Reading an interface on the Apea-like HEPN domain-containing protein

The most distinctive feature of this site is a tyrosine on a target helix with acidic residues close by, so a binder has to satisfy an aromatic ring and negative charge in the same small area. The target is the Apea-like HEPN domain-containing protein from Flavobacteriaceae, and the sequence used here may be one domain of it. The binder is a 71-residue helical minibinder. The structures are predicted, and the verdicts on binding come from scoring those models, not from any measurement.

Target sequence: MLTKETLDYITNWEKELNKINGNELYDYFNRFQTLFPIYNRLYSHIINFENSSKKQQNRISDYEKATTVVRDFIGSDIIIEKLVIEDRIKDIETIADLIDKKMFNINLKDGIGQEEFDKQLCENLLNDKDNAIRSKAVLSVIYNVRCNLVHGYKNIEEHQKRLLEPIFNLLLTIFKTLKECMK

Starting binder sequence: EVDPSKLTDKQKMQYLNIIFAKLPYLENYADEDDENYEGMIPTEEEIKILKYLKKHDPDLAEKIKRLHFGQ

Computed backbone of the complex, before any changes:
């Protein structure tokens, strides 16, 4: 069960998120960057919610907390089911198409695009036969977009809205699902 | 080079979100071996923008800071 402090934090900032109502690039950027810290508060607490949180918790990277840990906690089939119910498969397909057309580099190392990893990510996003692969790909693309927004910033251009809109839609479904699982 | 005095409210929020996404990570992690560590170090331009906004729009700067610090 989440603490009162955590529940109050989430409730307060969900209200602030809902005040961001426009459709300009900066609205999508600011919605995503408001929601991610709230989501981070939840996924960082999954281990404490289930287990003791000693030295092993310190060895799990933030990436793994946001991807593998979330997937295993919610369940891959549940994640994909919620994405289907909320009509988010079209968002996954939009993102995969943007990656396939090389309009965005998702996996970066020192700011340099990792084309082979992005090709694999695109394939995994479209994998409708293996929910464990597909759900992790969804969580991974959300996390990597967040990292890229924080790192590389002279690229805030109108075409980025094409990526940020479907990414935010996916994050919102994941966040709501995670919150339900944590109460 | 960005002139902080010309930023719109939405641009101010965008810069504050970027900057305050980095700061709690650096304060709470202290792990220079993390692959993302160097990208989380604020640039000189980001620090300049933060100082300007804390002086000229302190309520917004404090609000976005609280979001990212879990408060």
């Amino acid at each position: 069960m989440l603490t009162k402090e955590t529940l109050d934090y989430i409730t307060n900032w969900e209200k602030e998120l809902n005040k961001i109502n426009g459709n300009e690039l900066y609205d999508y950027f600011n919605r995503f960057q408001t929601l991610f810290p709230i989501y981070n508060r939840l996924y960082s607490h999954i281990i404490n919610f289930e287990n003791s949180s000693k030295k092993q918790q310190n060895r799990i990277s933030d990436y793994e907390k946001a991807t593998t840990v979330v997937r295993d906690f919610i369940g891959s089939d549940i994640i994909i089911e919620k994405l289907v119910i909320e009509d988010r498969i079209k968002d996954i397909e939009t993102i995969a198409d943007l990656i396939d057309k090389k309009m965005f580099n998702i996996n970066l190392k020192d700011g340099i695009g990792q084309e082979e990893f992005d090709k694999q990510l695109c394939e995994n996003l479209l994998n409708d036969k293996d929910n464990a692969i597909r759900s992790k790909a969804v969580l991974s693309v959300i996390y990597n977009v967040r990292c890229n927004l924080v790192h590389g910033y002279k690229n805030i251009e109108e075409h980025q809205k094409r990526l940020l809109e479907p990414i935010f839609n996916l994050l919102l479904t994941i966040f709501k699902t995670l919150k339900e699982c944590m109460k | 080079e960005v002139d902080p005095s010309k930023l719109t409210d939405k641009q101010k929020m965008q810069y504050l979100n970027i900057i305050f996404a980095k700061l709690p990570y650096l304060e709470n992690y202290a792990d220079e071996d993390d692959e993302n560590y160097e990208g989380m170090i604020p640039t000189e331009e980001e620090i300049k923008i933060l100082k300007y906004l804390k002086k000229h729009d302190p309520d917004l700067a404090e609000k976005i800071k609280r979001l990212h610090f879990g408060q």

The tyrosine is target Tyr26, with Glu24 and Asp27 as its acidic neighbours. In the starting model, the first helix of the binder covers this region. Binder Lys10 forms salt bridges with Glu24 and Asp27, Gln11 hydrogen-bonds to Tyr26, and Gln14 lies against Tyr26, Phe29 and Ile156. At the other end of the interface, binder Leu67 sits among target Trp13, Thr34 and Pro37, while binder Lys63 pairs with target Glu16. Each variant below is built on the current lead, which at the outset is this starting design.

1. The first variant carries two mutations, Q11E on helix 1 and D57Y in a loop. Here's the takeaway for Q11E with D57Y: predicted binding deteriorates. Gln11 hydrogen-bonds to target Tyr26 and rests against its ring, and Glu11 does the same in the new model. Residue 57 has no lasting contact with the target as either aspartate or tyrosine. The contacts therefore don't explain the loss. One plausible factor is the negative charge that Glu11 brings close to the target's Glu24 and Asp27, but the pair can't be separated here. The starting design stays the lead.

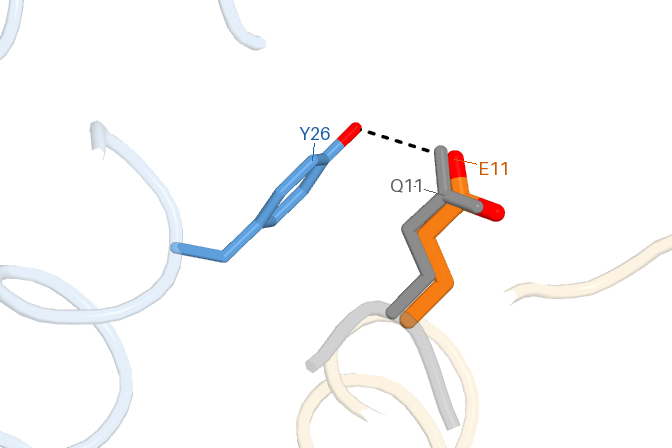
Close-up of Q11E on the binder, with the old side chain in gray, the new one in orange and target Tyr26 in blue. The close-ups each come from a single predicted structure, whose polar contacts are dashed; the discussion ignores those that don't recur across predictions.

2. The next variant makes one mutation, Q71E, at the binder's last residue. Carrying Q71E, the binder forms an interaction with the target that is predicted to be weaker than that of the current lead. Gln71 lies at the margin of the interface, only grazing target Tyr9 and Trp13, and Glu71 does no more. Since the contacts are unchanged, they give no direct reason. Charge may matter, because the mutation adds a negative group at an edge where the target already has Glu16. The lead is unchanged.

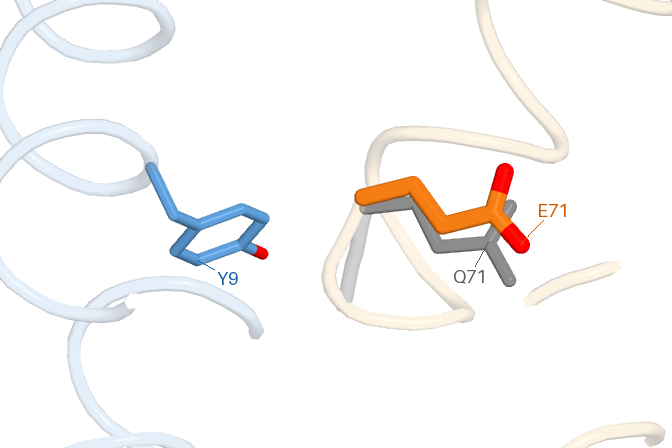
Close-up of Q71E at the end of the binder, with target Tyr9 drawn.

3. This variant carries K10E, which reverses the charge at a central position of helix 1. K10E on the binder: predicted binding is far down vs. the current lead. Lys10 forms salt bridges with target Glu24 and Asp27, lies along Tyr26 and Asp27, and hydrogen-bonds to Asn30 through its backbone. Glu10 keeps the backbone bond and the contact with Tyr26, but both salt bridges are gone. The likely reason is simple: an acid now faces two acids. The mutation is not kept.

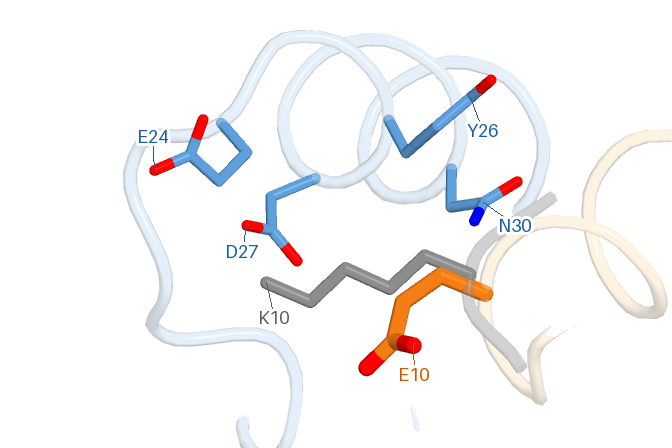
Close-up of K10E on the binder, with target Glu24, Tyr26, Asp27 and Asn30 drawn.

4. Here Q11E and Q71E are made together, one on helix 1 and one at the end of the chain. The takeaway for Q11E with Q71E is that predicted binding deteriorates. Glu11 again keeps both the hydrogen bond to target Tyr26 and the contact with its ring, and Glu71 still only brushes Tyr9 and Trp13. Q71E is also predicted to be worse on its own, so it may account for some of the drop, but the share due to Q11E remains open. Two added negative charges near an acidic surface would fit the result. The starting design remains the lead.

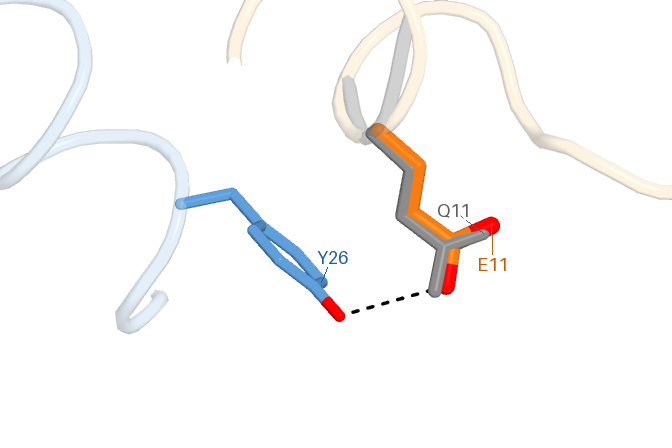
Close-up of Q11E from the variant that also carries Q71E, with target Tyr26 drawn.

5. This variant combines G39E on helix 2 with L67G on helix 4. Carrying G39E and L67G, the binder is predicted to interact far more weakly than the current lead does. Gly39 sits at the fringe of target Val150 and His151. Leu67 is more deeply involved, filling space beside Trp13, Thr34 and Pro37 while its backbone hydrogen-bonds to Tyr9. With both mutations, the model no longer places either residue reliably against the target. Glycine has no side chain to replace leucine's hydrophobic bulk, which probably hurts, although G39E could contribute too. Neither mutation is carried forward.

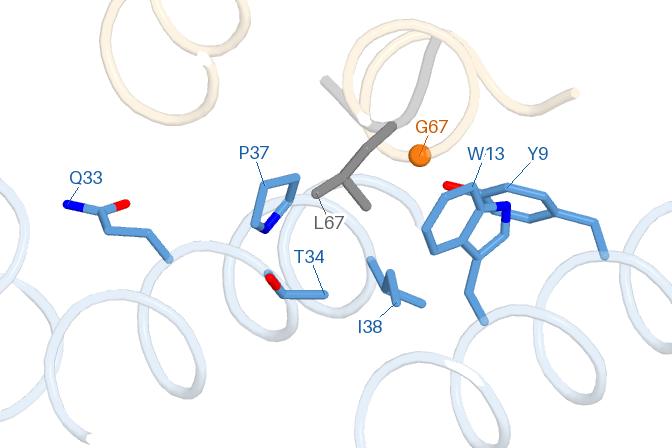
Close-up of L67G on the binder, with target Tyr9, Trp13, Gln33, Thr34, Pro37 and Ile38 drawn.

6. Q14F on helix 1 is paired here with D57Y, the loop mutation seen earlier. Q14F with D57Y on the binder: predicted binding is up vs. the current lead. Gln14 lies against target Tyr26, Phe29 and Ile156, with a backbone hydrogen bond to Asn30, and Phe14 keeps all of these contacts. Elsewhere, Lys10 loses its contact with Tyr26 and Ile18 loses its contact with Phe29. Tyr57 still has no steady contact with the target. An aromatic side chain should suit this largely hydrophobic patch better than a polar amide does, but D57Y came along and its share is unknown. Both mutations are kept, and this design is now the lead.

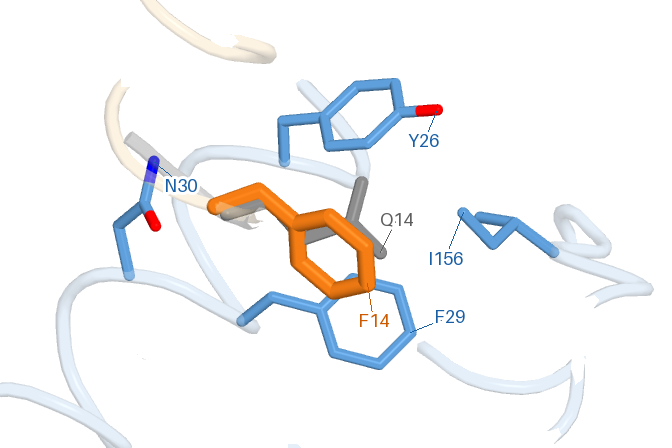
Close-up of Q14F on the binder, with target Tyr26, Phe29, Asn30 and Ile156 drawn.

7. On the new lead, this variant makes the single mutation Q11D. Here's the takeaway for Q11D: predicted binding deteriorates sharply. Gln11 both hydrogen-bonds to target Tyr26 and touches its ring, whereas Asp11 keeps only the ring contact. Lys10 regains contact with Tyr26, but that doesn't rescue the variant. The most likely problem is a negative charge placed near the target's Glu24 and Asp27. The lead stays as it was.

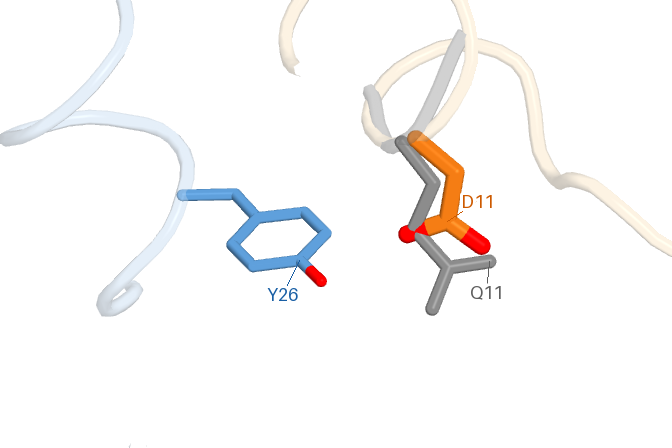
Close-up of Q11D on the binder, with target Tyr26 drawn.

8. The mutation here is F14M, which swaps one hydrophobic side chain for another. Carrying F14M, the binder forms an interaction that is predicted to match that of the current lead. Met14 touches the same target residues as Phe14, namely Tyr26, Phe29 and Ile156, and keeps the backbone hydrogen bond to Asn30. Lys10 and Ile18 also recover their contacts with Tyr26 and Phe29. This suggests that the patch accepts a large hydrophobic side chain whether or not it is aromatic. With no gain predicted, Phe14 is retained.

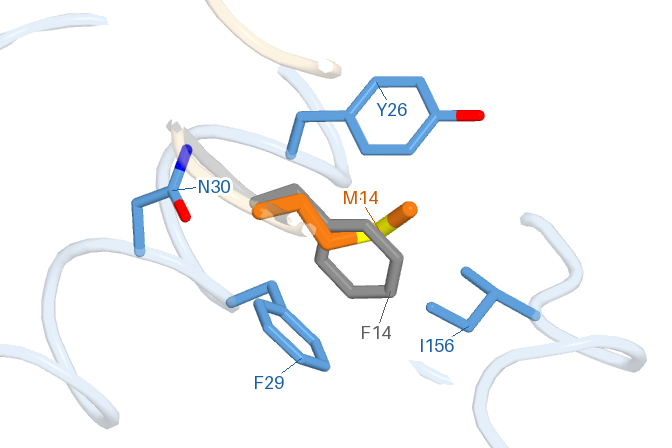
Close-up of F14M on the binder, with target Tyr26, Phe29, Asn30 and Ile156 drawn.

9. Two mutations come together in this variant, K10H on helix 1 and R66E on helix 4. K10H with R66E on the binder: predicted binding is far down vs. the current lead. Lys10 has salt bridges to target Glu24 and Asp27. His10 manages only a hydrogen bond to Glu24, plus the backbone bond to Asn30. Arg66 sits at the rim near Tyr9 and Trp13, and Glu66 stays near Tyr9 alone. Both changes reduce positive charge facing an acidic target surface, which probably explains the direction of the result but not how much each contributes. Neither is kept.

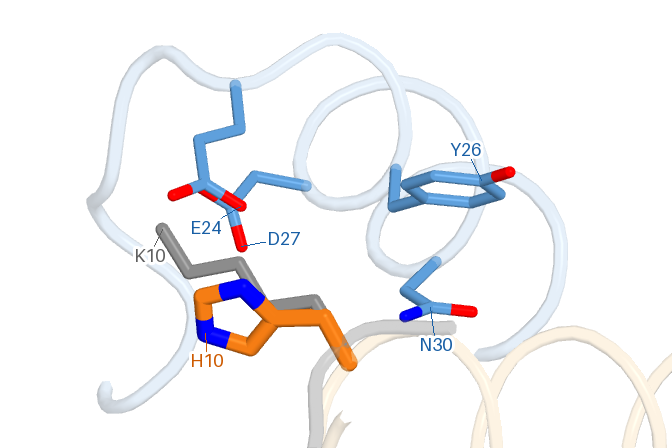
Close-up of K10H on the binder, with target Glu24, Tyr26, Asp27 and Asn30 drawn.

10. This variant carries P24A, near the end of helix 1. The takeaway for P24A is that predicted binding improves. Neither Pro24 nor Ala24 has a steady contact with the target, so any benefit must be indirect. The one contact gained is elsewhere, where binder Asn36 now reaches target Cys147. Alanine is generally easier to accommodate in a helix than proline, so the binder's own fold may be what benefits, though the contacts can't confirm it. P24A is carried forward, and the lead now has Phe14, Ala24 and Tyr57.

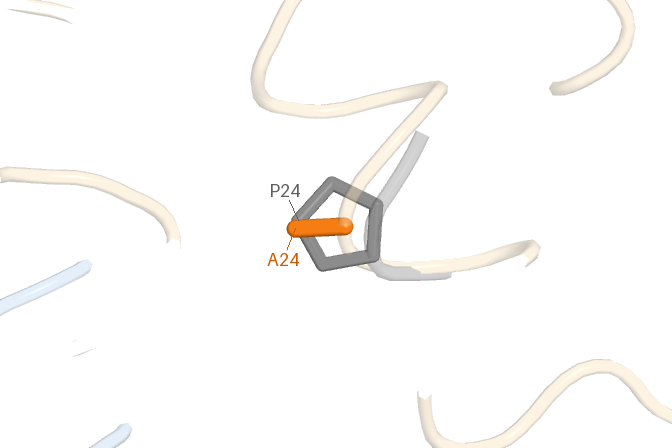
Close-up of P24A on the binder, where no target residue is close enough to be drawn.

11. M13H changes a hydrophobic residue on helix 1 to a more polar one. Carrying M13H, the binder forms an interaction predicted to be on a par with that of the current lead. Met13 lies against target Ile20 and Asn30, while His13 keeps only a slight contact with Asn30. Asn36 also loses its contact with Cys147. Losing these contacts without a predicted penalty suggests that Met13 contributes little. The lead keeps its methionine.

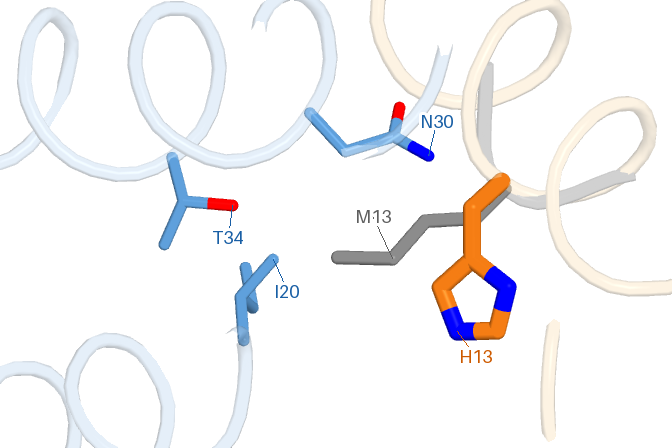
Close-up of M13H on the binder, with target Ile20, Asn30 and Thr34 drawn.

12. This variant joins F14S on helix 1 with L67W on helix 4. F14S with L67W on the binder: predicted binding is far down vs. the current lead. Phe14 lies against target Tyr26, Phe29, Tyr153 and Ile156, and Ser14 gives up Ile156. Trp67 keeps all of Leu67's contacts and adds Glu16. Further away, the hydrogen bonds from Gln11 to Tyr26 and from Glu46 to Tyr153 are lost. Serine is small and polar, a poor match for a hydrophobic patch, but the bulkier tryptophan can't be cleared of blame. The lead stands.

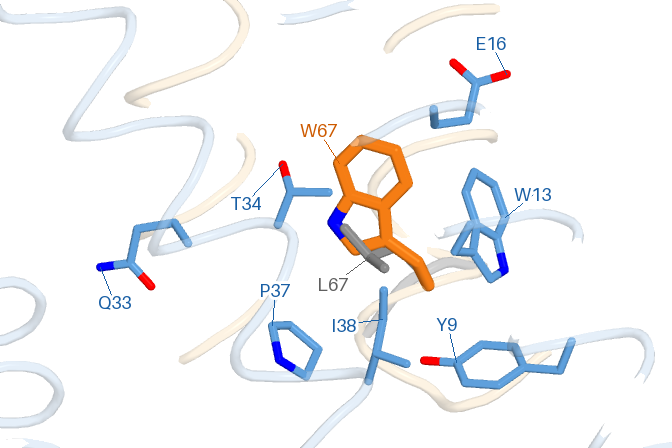
Close-up of L67W on the binder, with target Tyr9, Trp13, Glu16, Gln33, Thr34, Pro37 and Ile38 drawn.

13. Here Y29H, in a loop, is combined with L67F on helix 4. Here's the takeaway for Y29H with L67F: predicted binding deteriorates. Tyr29 hydrogen-bonds to target Asn40 and touches Asp62, and His29 keeps only Asp62. Phe67 retains Leu67's contacts and adds Tyr9 and Ile38, yet binder His68 loses Pro37 and Asn36 loses both Cys147 and His151. The larger ring may fit at its neighbours' expense, but the missing bond to Asn40 could matter as much. Neither mutation is adopted.

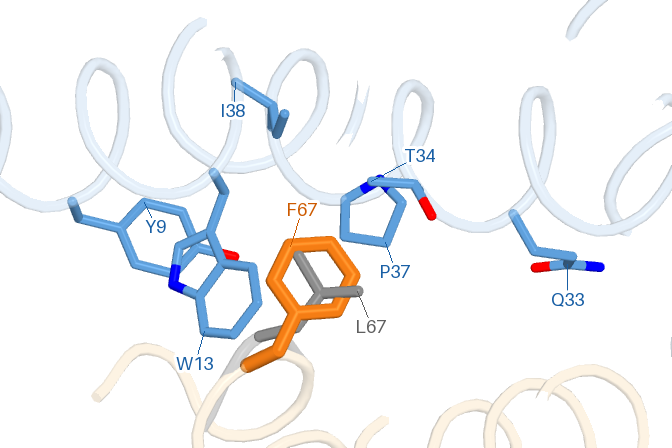
Close-up of L67F on the binder, with target Tyr9, Trp13, Gln33, Thr34, Pro37 and Ile38 drawn.

14. The mutation in this variant is K10R, one basic residue for another. Carrying K10R, the binder is predicted to hold the target about as well as the current lead does. Arg10 preserves the salt bridges to target Glu24 and Asp27 and the backbone hydrogen bond to Asn30, and it also lies against Glu24 and Tyr26. Keeping the positive charge is probably what preserves binding, and the added contacts bring no predicted gain. Lys10 stays.

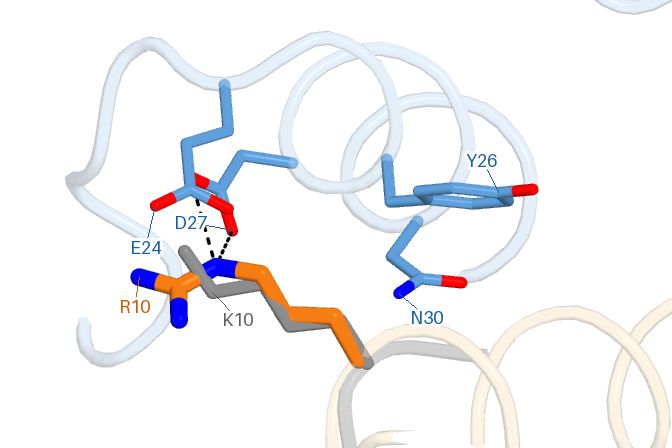
Close-up of K10R on the binder, with target Glu24, Tyr26, Asp27 and Asn30 drawn.

15. Q11I replaces a polar side chain on helix 1 with a hydrophobic one. Q11I on the binder: predicted binding is flat vs. the current lead. Gln11 hydrogen-bonds to target Tyr26, while Ile11 gives up that bond and keeps contact with the ring. Binder Ala21 gains Val150, and Glu46 loses its hydrogen bond to Tyr153. An uncharged hydrophobic side chain seems able to make up for the lost bond here. The lead is unchanged.

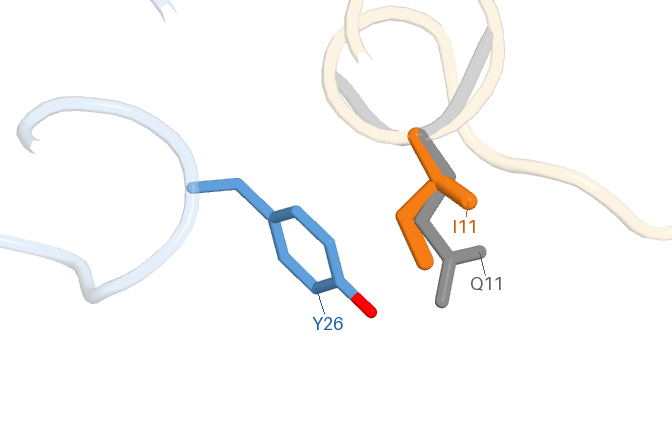
Close-up of Q11I on the binder, with target Tyr26 drawn.

The best design overall is therefore the lead carrying Q14F, D57Y and P24A, and it is predicted to bind far better than the starting design.

Final binder sequence: EVDPSKLTDKQKMFYLNIIFAKLAYLENYADEDDENYEGMIPTEEEIKILKYLKKHYPDLAEKIKRLHFGQ

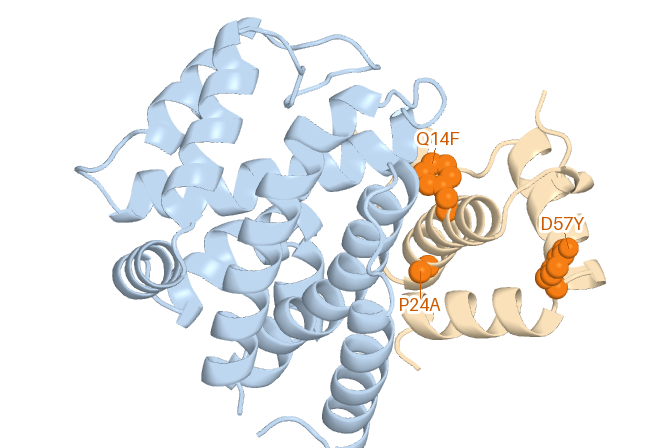
The whole final complex, with the target in pale blue, the binder in pale orange and the side chains that differ from the start as orange spheres.

What this target wants from a binder, as far as the predictions go, is positive charge beside its acids and hydrophobic bulk beside its rings. At binder position 10, they favor lysine or arginine facing Glu24 and Asp27. Glutamate is heavily penalised there, and histidine fared badly alongside R66E. At position 11, next to Tyr26, glutamine and isoleucine do equally well, so the hydrogen bond looks dispensable. Aspartate is clearly unfavorable, and glutamate appeared only in weaker pairs.

At position 14, the predictions favor a large hydrophobic side chain against Tyr26, Phe29 and Ile156. Phenylalanine and methionine are equivalent, while serine appeared only in a much weaker pair. Position 67 is best left as leucine beside Trp13, Thr34 and Pro37, although glycine, tryptophan and phenylalanine were each tried only with a second mutation. Position 13 tolerates change. At the chain's end, Q71E argues against adding negative charge. Finally, P24A shows that a residue without target contacts can still shift the prediction, while the value of D57Y remains unsettled.